Scientist: The target is a DUF4143 domain-containing protein from Spirochaetota, possibly just one domain of it, and the binder is a 64-residue minibinder.

Target sequence: MRNALAGIQSIAPGTDEYGKAFEHFIYEELRAWLDYHRDDRPLTFWRTQDKKEVDFIVGDGIAIEVKAAELPQYRHLKGLIAIADEATFKHRILVCQAPEPRLSEGIEILPVKAFLEALWADTLIE

Starting design: SMTPMEKYIRAVRLSRRAPSPELRRLYDELDNIPVDTPANLRRIEAILDRLIAVAERLVREQEQ

The two are predicted to dock like this:
């Protein structure tokens, strides 16, 4: 299997292409986790007409937004904040390129490595 | 008292009832604040408080 993270490193950061590749990498990891665990729960998304969005949802337990950003801004949390008004999630996660994990208002802001470690330690999706 | 997340949700609900350029400017300012330092977290909460206050005033003005 190709190392999709290495392929992302060949793309100029800050471009739409980079952002899409980053999101696709996270999708592939989530799909692999679900397949490995024989988990049939759907991997879906959420978007509103007023441009709130959450990239990935597994059932009603985990909601994930992906941003290829080293310094997350408040705008990057708006989808995860808004979706909490509609449903309860055990984990609401912003996967990003910040140097360290952070918890802000019940949202876990995780660098890619920390996210993958938690995912494959089976602590995010139960 | 309300958490910052609860303040944001309330502000958005009120703002839908009374849209305004004043509110849009505040949301734009909020959107660009990094979620990192205690100083920036204080800035975020201050803007959320102002959003609620402005939105409540605008809604009251519509109801008169």
């Amino acid at each position: 299997m190709r190392n999709a993270l290495a392929g992302i490193q060949s793309i100029a950061p800050g471009t739409d292409e980079y952002g899409k590749a980053f999101e696709h990498f996270i999708y592939e990891e989530l799909r692999a986790w679900l397949d490995y665990h024989r988990d049939d729960r759907p991997l879906t998304f959420w978007r509103t007409q007023d441009k709130k969005e959450v990239d990935f949802i597994v059932g009603d337990g985990i909601a994930i937004e992906v941003k290829a950003a080293e310094l997350p801004q408040y705008r990057h949390l708006k989808g995860l904040i808004a979706i909490a008004d509609e449903a309860t999630f055990k984990h609401r996660i912003l996967v990003c390129q910040a140097p360290e994990p952070r918890l802000s208002e019940g949202i876990e802001i995780l660098p890619v490595k920390a996210f993958l470690e938690a995912l494959w330690a089976d602590t995010l999706i139960e | 008292s309300m958490t910052p997340m609860e303040k944001y949700i309330r502000a958005v609900r009120l703002s839908r009832r009374a849209p305004s350029p004043e509110l849009r400017r505040l949301y734009d300012e909020l959107d660009n604040i990094p979620v990192d330092t205690p100083a920036n977290l204080r800035r975020i909460e201050a803007i959320l408080d102002r959003l609620i206050a402005v939105a409540e005033r605008l809604v009251r003005e519509q109801e008169q």

How does this design sit on the target?

Colleague: Every structure and binding effect here is a computed prediction, with no experimental measurement behind it. The binder has three helices. In the first, Y8 lies against the target's K52, Y74, K78 and I81, while R13 and R16 form salt bridges with the target's D85 and D50. The end of the second helix and the following loop trace the target's backbone: binder D31, I33 and V35 make main-chain hydrogen bonds with target R75, Y74 and P72, respectively. Binder L30 and, from the third helix, I44 also lean on target Y74.

Scientist: Take that design as the incumbent, the best so far. What does V12->D do in the binder's first helix?

Colleague: Predicted affinity rises, and this variant becomes the incumbent. The valine has no lasting contact with the target, whereas the aspartate forms a salt bridge with target K52. It also sits near the target's negatively charged D50, but the new ion pair appears to outweigh any repulsion.

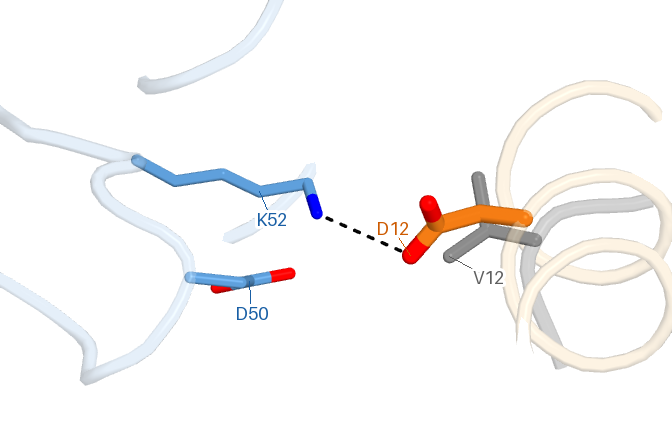
V12->D beside target D50 and K52, with the old side chain in gray, the new one in orange and target residues in blue. Here and below, any dashes link polar atoms that lie close in one sampled model; only those that persist from model to model count as bonds in the text.

Scientist: And I33->V, in the binder's loop?

Colleague: Predicted affinity is essentially unchanged, so the incumbent stays. Both residues hydrogen-bond to target Y74 through the backbone, which probably explains why trimming one carbon matters little. Binder V35 loses its contact with target I109 at no evident cost.

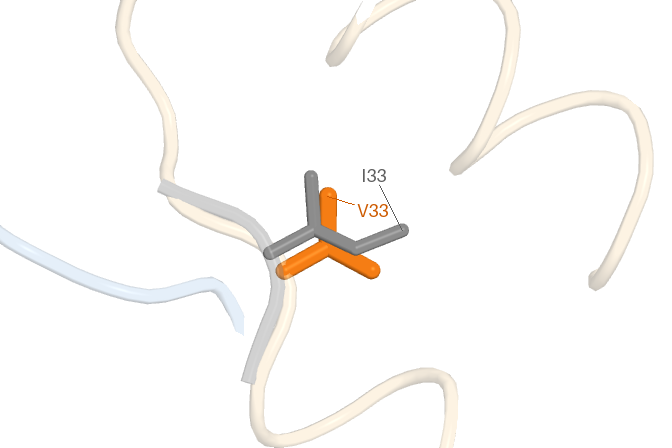
I33->V, with no target residue near enough to be drawn.

Scientist: What about P4->T, near the start of the first helix?

Colleague: It comes out behind in the prediction, and proline is kept. The proline ring rests against target E105, and threonine offers that residue a hydrogen bond instead. An exposed hydrogen bond competes with water, so it may not repay the loss of proline's packing and rigidity.

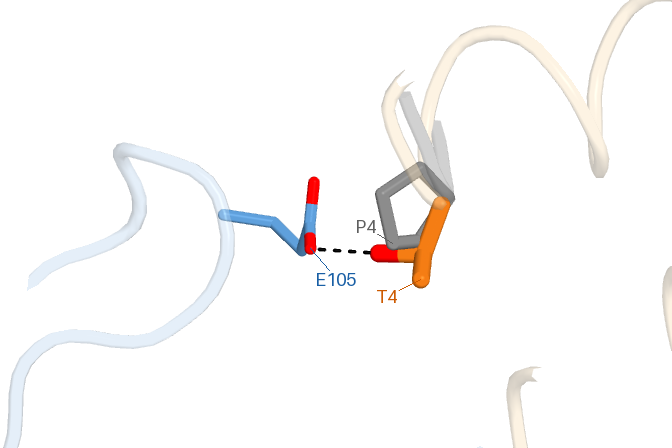
P4->T next to target E105.

Scientist: Suppose R13->F in the first helix comes with L30->A in the second.

Colleague: Predicted affinity falls sharply, and the pair is dropped. In the incumbent, R13 pairs with target D85 and L30 touches target Y74. The variant cannot be placed reliably, so its contacts are unknown. Phenylalanine has no charge to offer and alanine has little reach, so either replacement could be responsible.

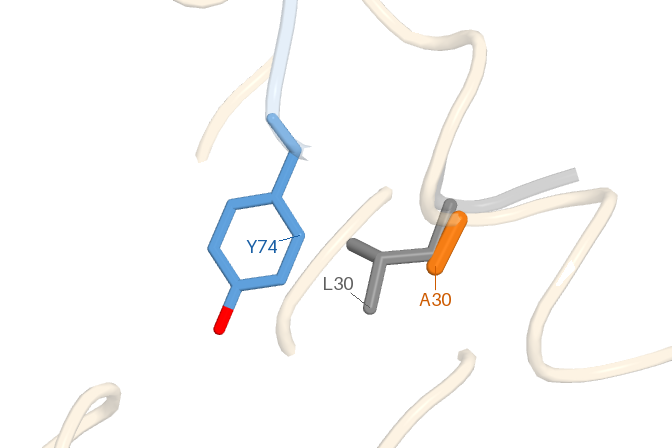
L30->A near target Y74.

Scientist: How does R16->W fare together with I33->P?

Colleague: Predicted affinity is far lower, and neither is retained. The binding geometry becomes uncertain. Tryptophan cannot reproduce the salt bridge from binder R16 to target D50. Proline lacks an amide hydrogen and restricts the backbone, which could disturb the hydrogen bond from binder position 33 to target Y74. Their effects can't be separated here.

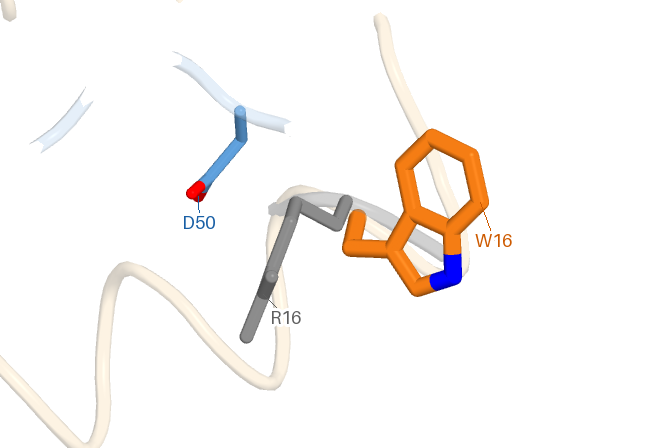
R16->W near target D50, with the variant superimposed on the incumbent's pose.

Scientist: What happens with D31->H, at the end of the second helix?

Colleague: There is a large decrease in predicted affinity, so aspartate stays. Histidine preserves both the backbone hydrogen bond and the packing with target R75, but the salt bridge to target K78 disappears. That points to the negative charge as important beside these two basic residues.

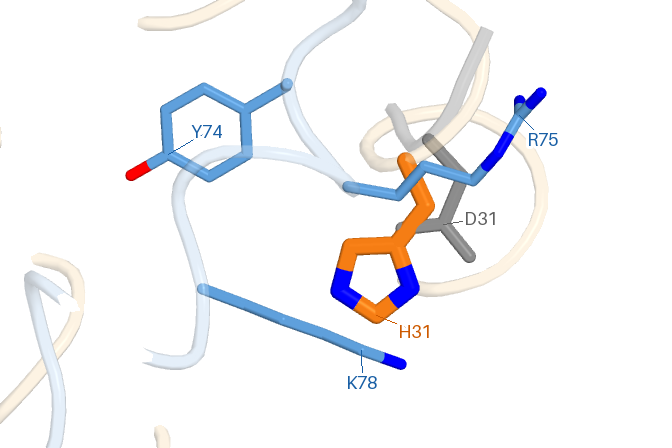
D31->H with target Y74, R75 and K78.

Scientist: And L30->M, one position earlier?

Colleague: That variant comes out far behind in the prediction and is set aside. Methionine touches target Y74 just as leucine does, and binder V35 even gains a contact with target P72, so the contacts don't account for the loss. Perhaps the branched, less flexible leucine supports this corner better.

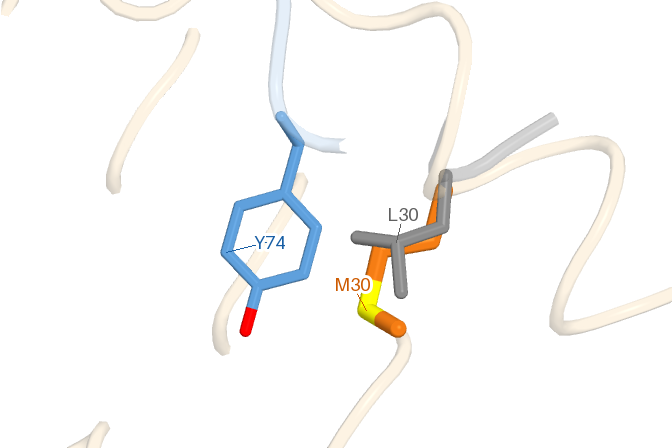
L30->M against target Y74.

Scientist: What if P34->E in the loop is combined with L41->F in the third helix?

Colleague: Predicted affinity decreases, and the incumbent stands. Glutamate still meets target L71, as proline does, and phenylalanine rests on target S104, which leucine only grazes. Around them, binder N32 gains a hydrogen bond to target Q73, V35 trades target Q73 for P72, and D36 loses its contact with target L71. The loop seems to resettle less favorably, though either replacement might cause that.

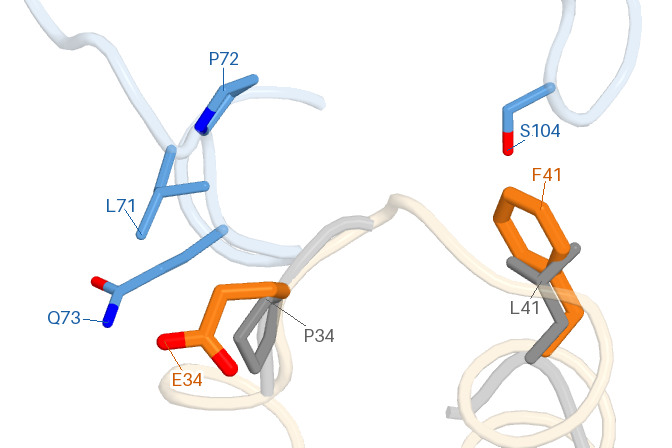
P34->E and L41->F with target L71, P72, Q73 and S104.

Scientist: Does Q62->R, near the binder's C-terminus, change anything?

Colleague: Predicted affinity stays about level, and the incumbent is kept. Neither side chain engages the target consistently, so the added charge presumably has nothing to pair with there.

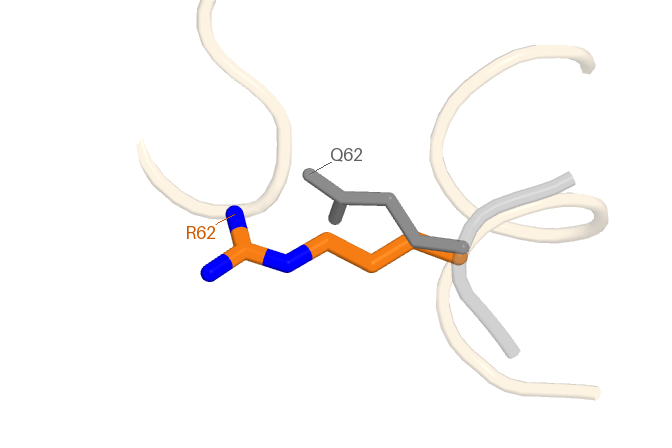
Q62->R, with no target residue close enough to show.

Scientist: How about Y8->F in the first helix with L41->K in the third?

Colleague: Predicted affinity increases, and both replacements enter the incumbent. Phenylalanine keeps tyrosine's contacts with target K52, Y74, K78 and I81, and adds A82. A ring without a hydroxyl may suit this surface, since lysine stems are nonpolar too. Binder K41 only brushes target L103 and S104, much as leucine brushes S104. The gain belongs to the pair, because neither is seen alone.

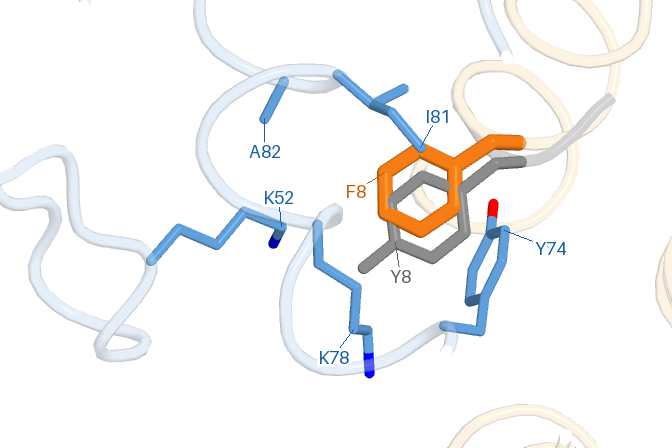
Y8->F among target K52, Y74, K78, I81 and A82.

Scientist: What does F8->L do at that same position?

Colleague: Predicted affinity falls steeply, so phenylalanine remains. Its ring spans five target residues, while the leucine variant has no dependable placement. Tyrosine and phenylalanine both fit here, which suggests the site needs a broad, flat ring and that hydrophobicity alone is not enough.

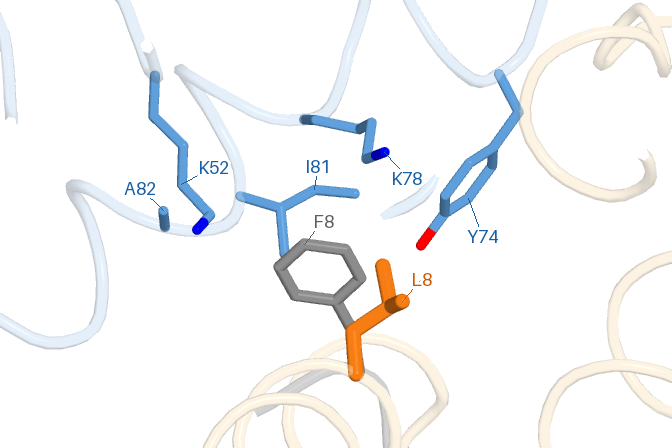
F8->L overlaid on the incumbent's pose, with target K52, Y74, K78, I81 and A82.

Scientist: Back in the loop, what about D36->W?

Colleague: The variant is far behind in the prediction and is discarded. Aspartate lies against target L71 and has a hydrogen bond, involving backbone, with target R102. With tryptophan, how the binder sits is unclear. The bulky ring may crowd the loop, or the charge near that arginine may be missed.

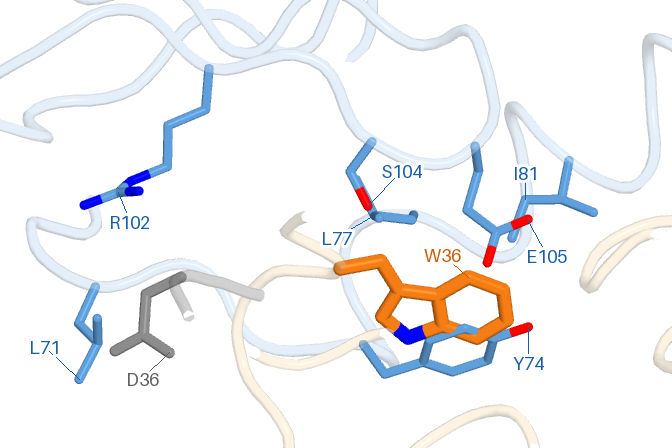
D36->W superimposed on the incumbent's pose, with nearby target residues including L71, R102, S104 and E105.

Scientist: And D36->P?

Colleague: Predicted affinity is again much lower, and D36 is retained. No trustworthy arrangement emerges to compare with aspartate's contacts to target L71 and R102. Proline is small, so bulk cannot explain both results. Both replacements remove a short, acidic side chain, and proline may also distort the backbone.

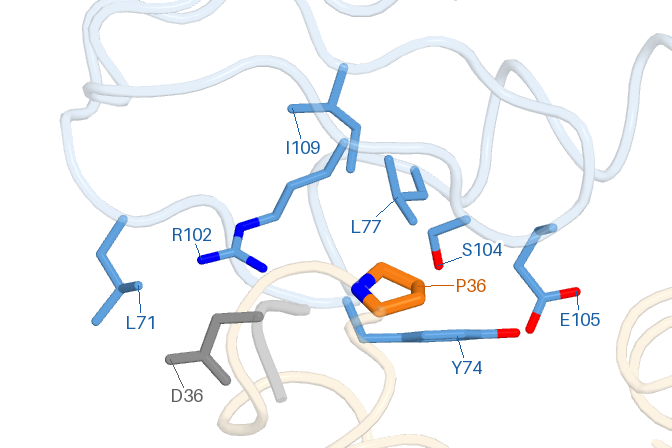
D36->P laid over the incumbent's pose, with nearby target residues including L71, R102 and I109.

Scientist: What comes of D31->R together with I44->K in the third helix?

Colleague: Predicted affinity decreases greatly, and both are rejected. The variant finds no convincing position on the target. Arginine would put a positive charge where aspartate pairs with target K78, and lysine would put one where isoleucine covers target Y74. The histidine variant already suggests that losing D31 is costly, but the share due to I44->K is unknown.

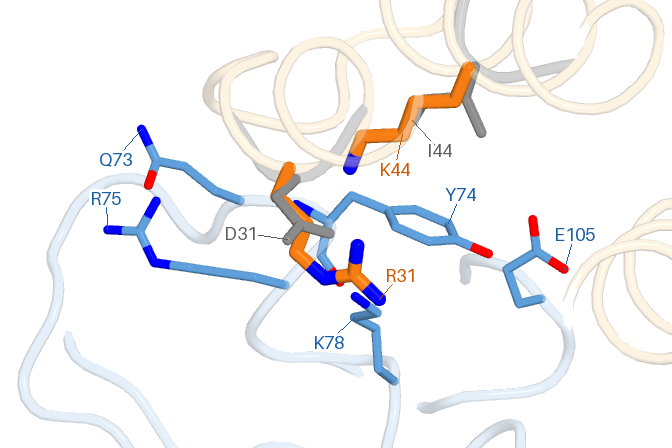
D31->R and I44->K, overlaid on the incumbent's pose, with target Q73, Y74, R75, K78 and E105.

Scientist: How does M5->N do, early in the first helix?

Colleague: It comes out ahead in the prediction and becomes the incumbent. Methionine touches target I81 and A84 and has a backbone-mediated hydrogen bond with target E105. Asparagine gives up A84, keeps I81 and hydrogen-bonds to the main chain of E105. Binder K41 now forms a salt bridge with E105 as well. The short amide plausibly helps organize this polar edge.

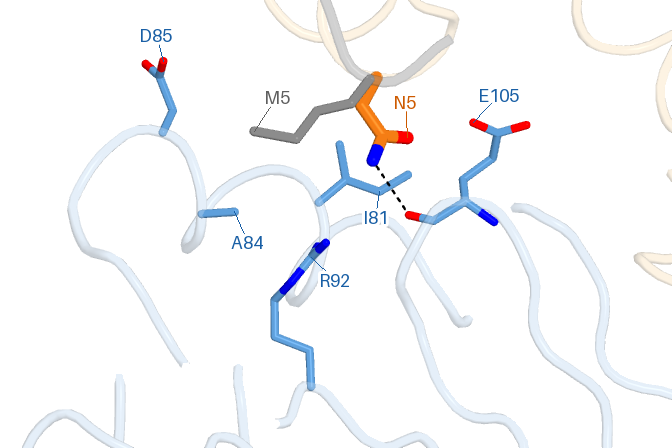
M5->N with target I81, A84, D85, R92 and E105.

Scientist: And I9->L, one turn along that helix?

Colleague: There is no real change in predicted affinity, so isoleucine stays. It touches target D85, and leucine touches both D85 and I81. The two are the same size, and the extra contact apparently adds little.

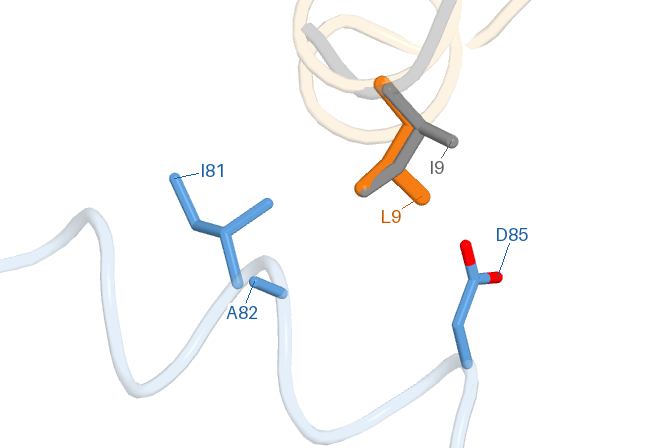
I9->L beside target I81, A82 and D85.

Scientist: What about D12->E in the first helix with V35->A in the loop?

Colleague: Predicted affinity falls a long way, and the incumbent holds. Glutamate keeps the salt bridge to target K52 and also lies against it. Alanine keeps the backbone bond to target P72 but loses valine's packing with target Q73, Y74, L77 and I109. Binder I9 gains target A82, while P4 and K41 lose target E105, and N32 loses its hydrogen bond to target Q73. The space vacated by valine is the likelier cause, though the pairing leaves that unproven.

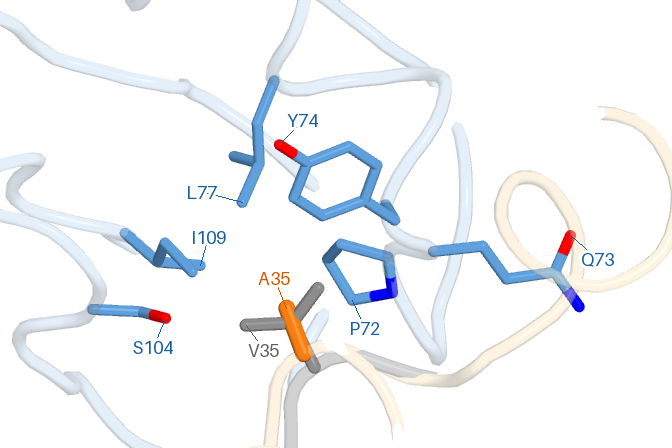
V35->A with target P72, Q73, Y74, L77, S104 and I109.

Scientist: Which design is best overall?

Colleague: The one carrying M5->N, Y8->F, V12->D and L41->K. Its predicted affinity is far higher than the starting design's, and its interface is modelled with confidence.

Final design: SMTPNEKFIRADRLSRRAPSPELRRLYDELDNIPVDTPANKRRIEAILDRLIAVAERLVREQEQ

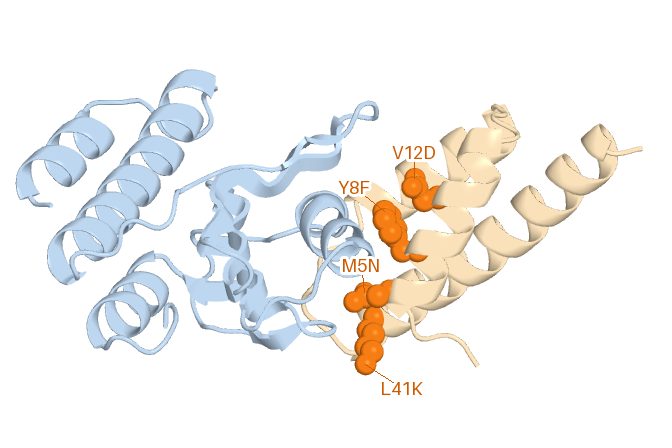
The final complex, with the target in pale blue, the binder in pale orange and the side chains that differ from the start as orange spheres.

Scientist: So what does this target want from a binder?

Colleague: The predictions favor a nonpolar core around target Y74 and I81. That means an aromatic ring at binder position 8 and leucine at 30, with V35 and I44 also covering Y74, although those two are only replaced in pairs. The stretch from binder 31 to 35 should keep its backbone hydrogen bonds to the target, with aspartate following at 36.

Around that core, the predictions favor matched charges: binder D12 for target K52, and D31 for K78. Binder R13 and R16 pair with target D85 and D50, though their individual worth is not isolated. At target E105, the favored arrangement is binder P4 for packing, N5 for a hydrogen bond and K41 for a salt bridge.

Binder positions 9, 33 and 62 tolerate leucine, valine and arginine, respectively, without predicted gain. The changes to avoid are leucine at 8, threonine at 4, methionine at 30, and losing the aspartate at 31 or 36. Shrinking V35 or putting proline at 33 also looks risky, on evidence from paired replacements only.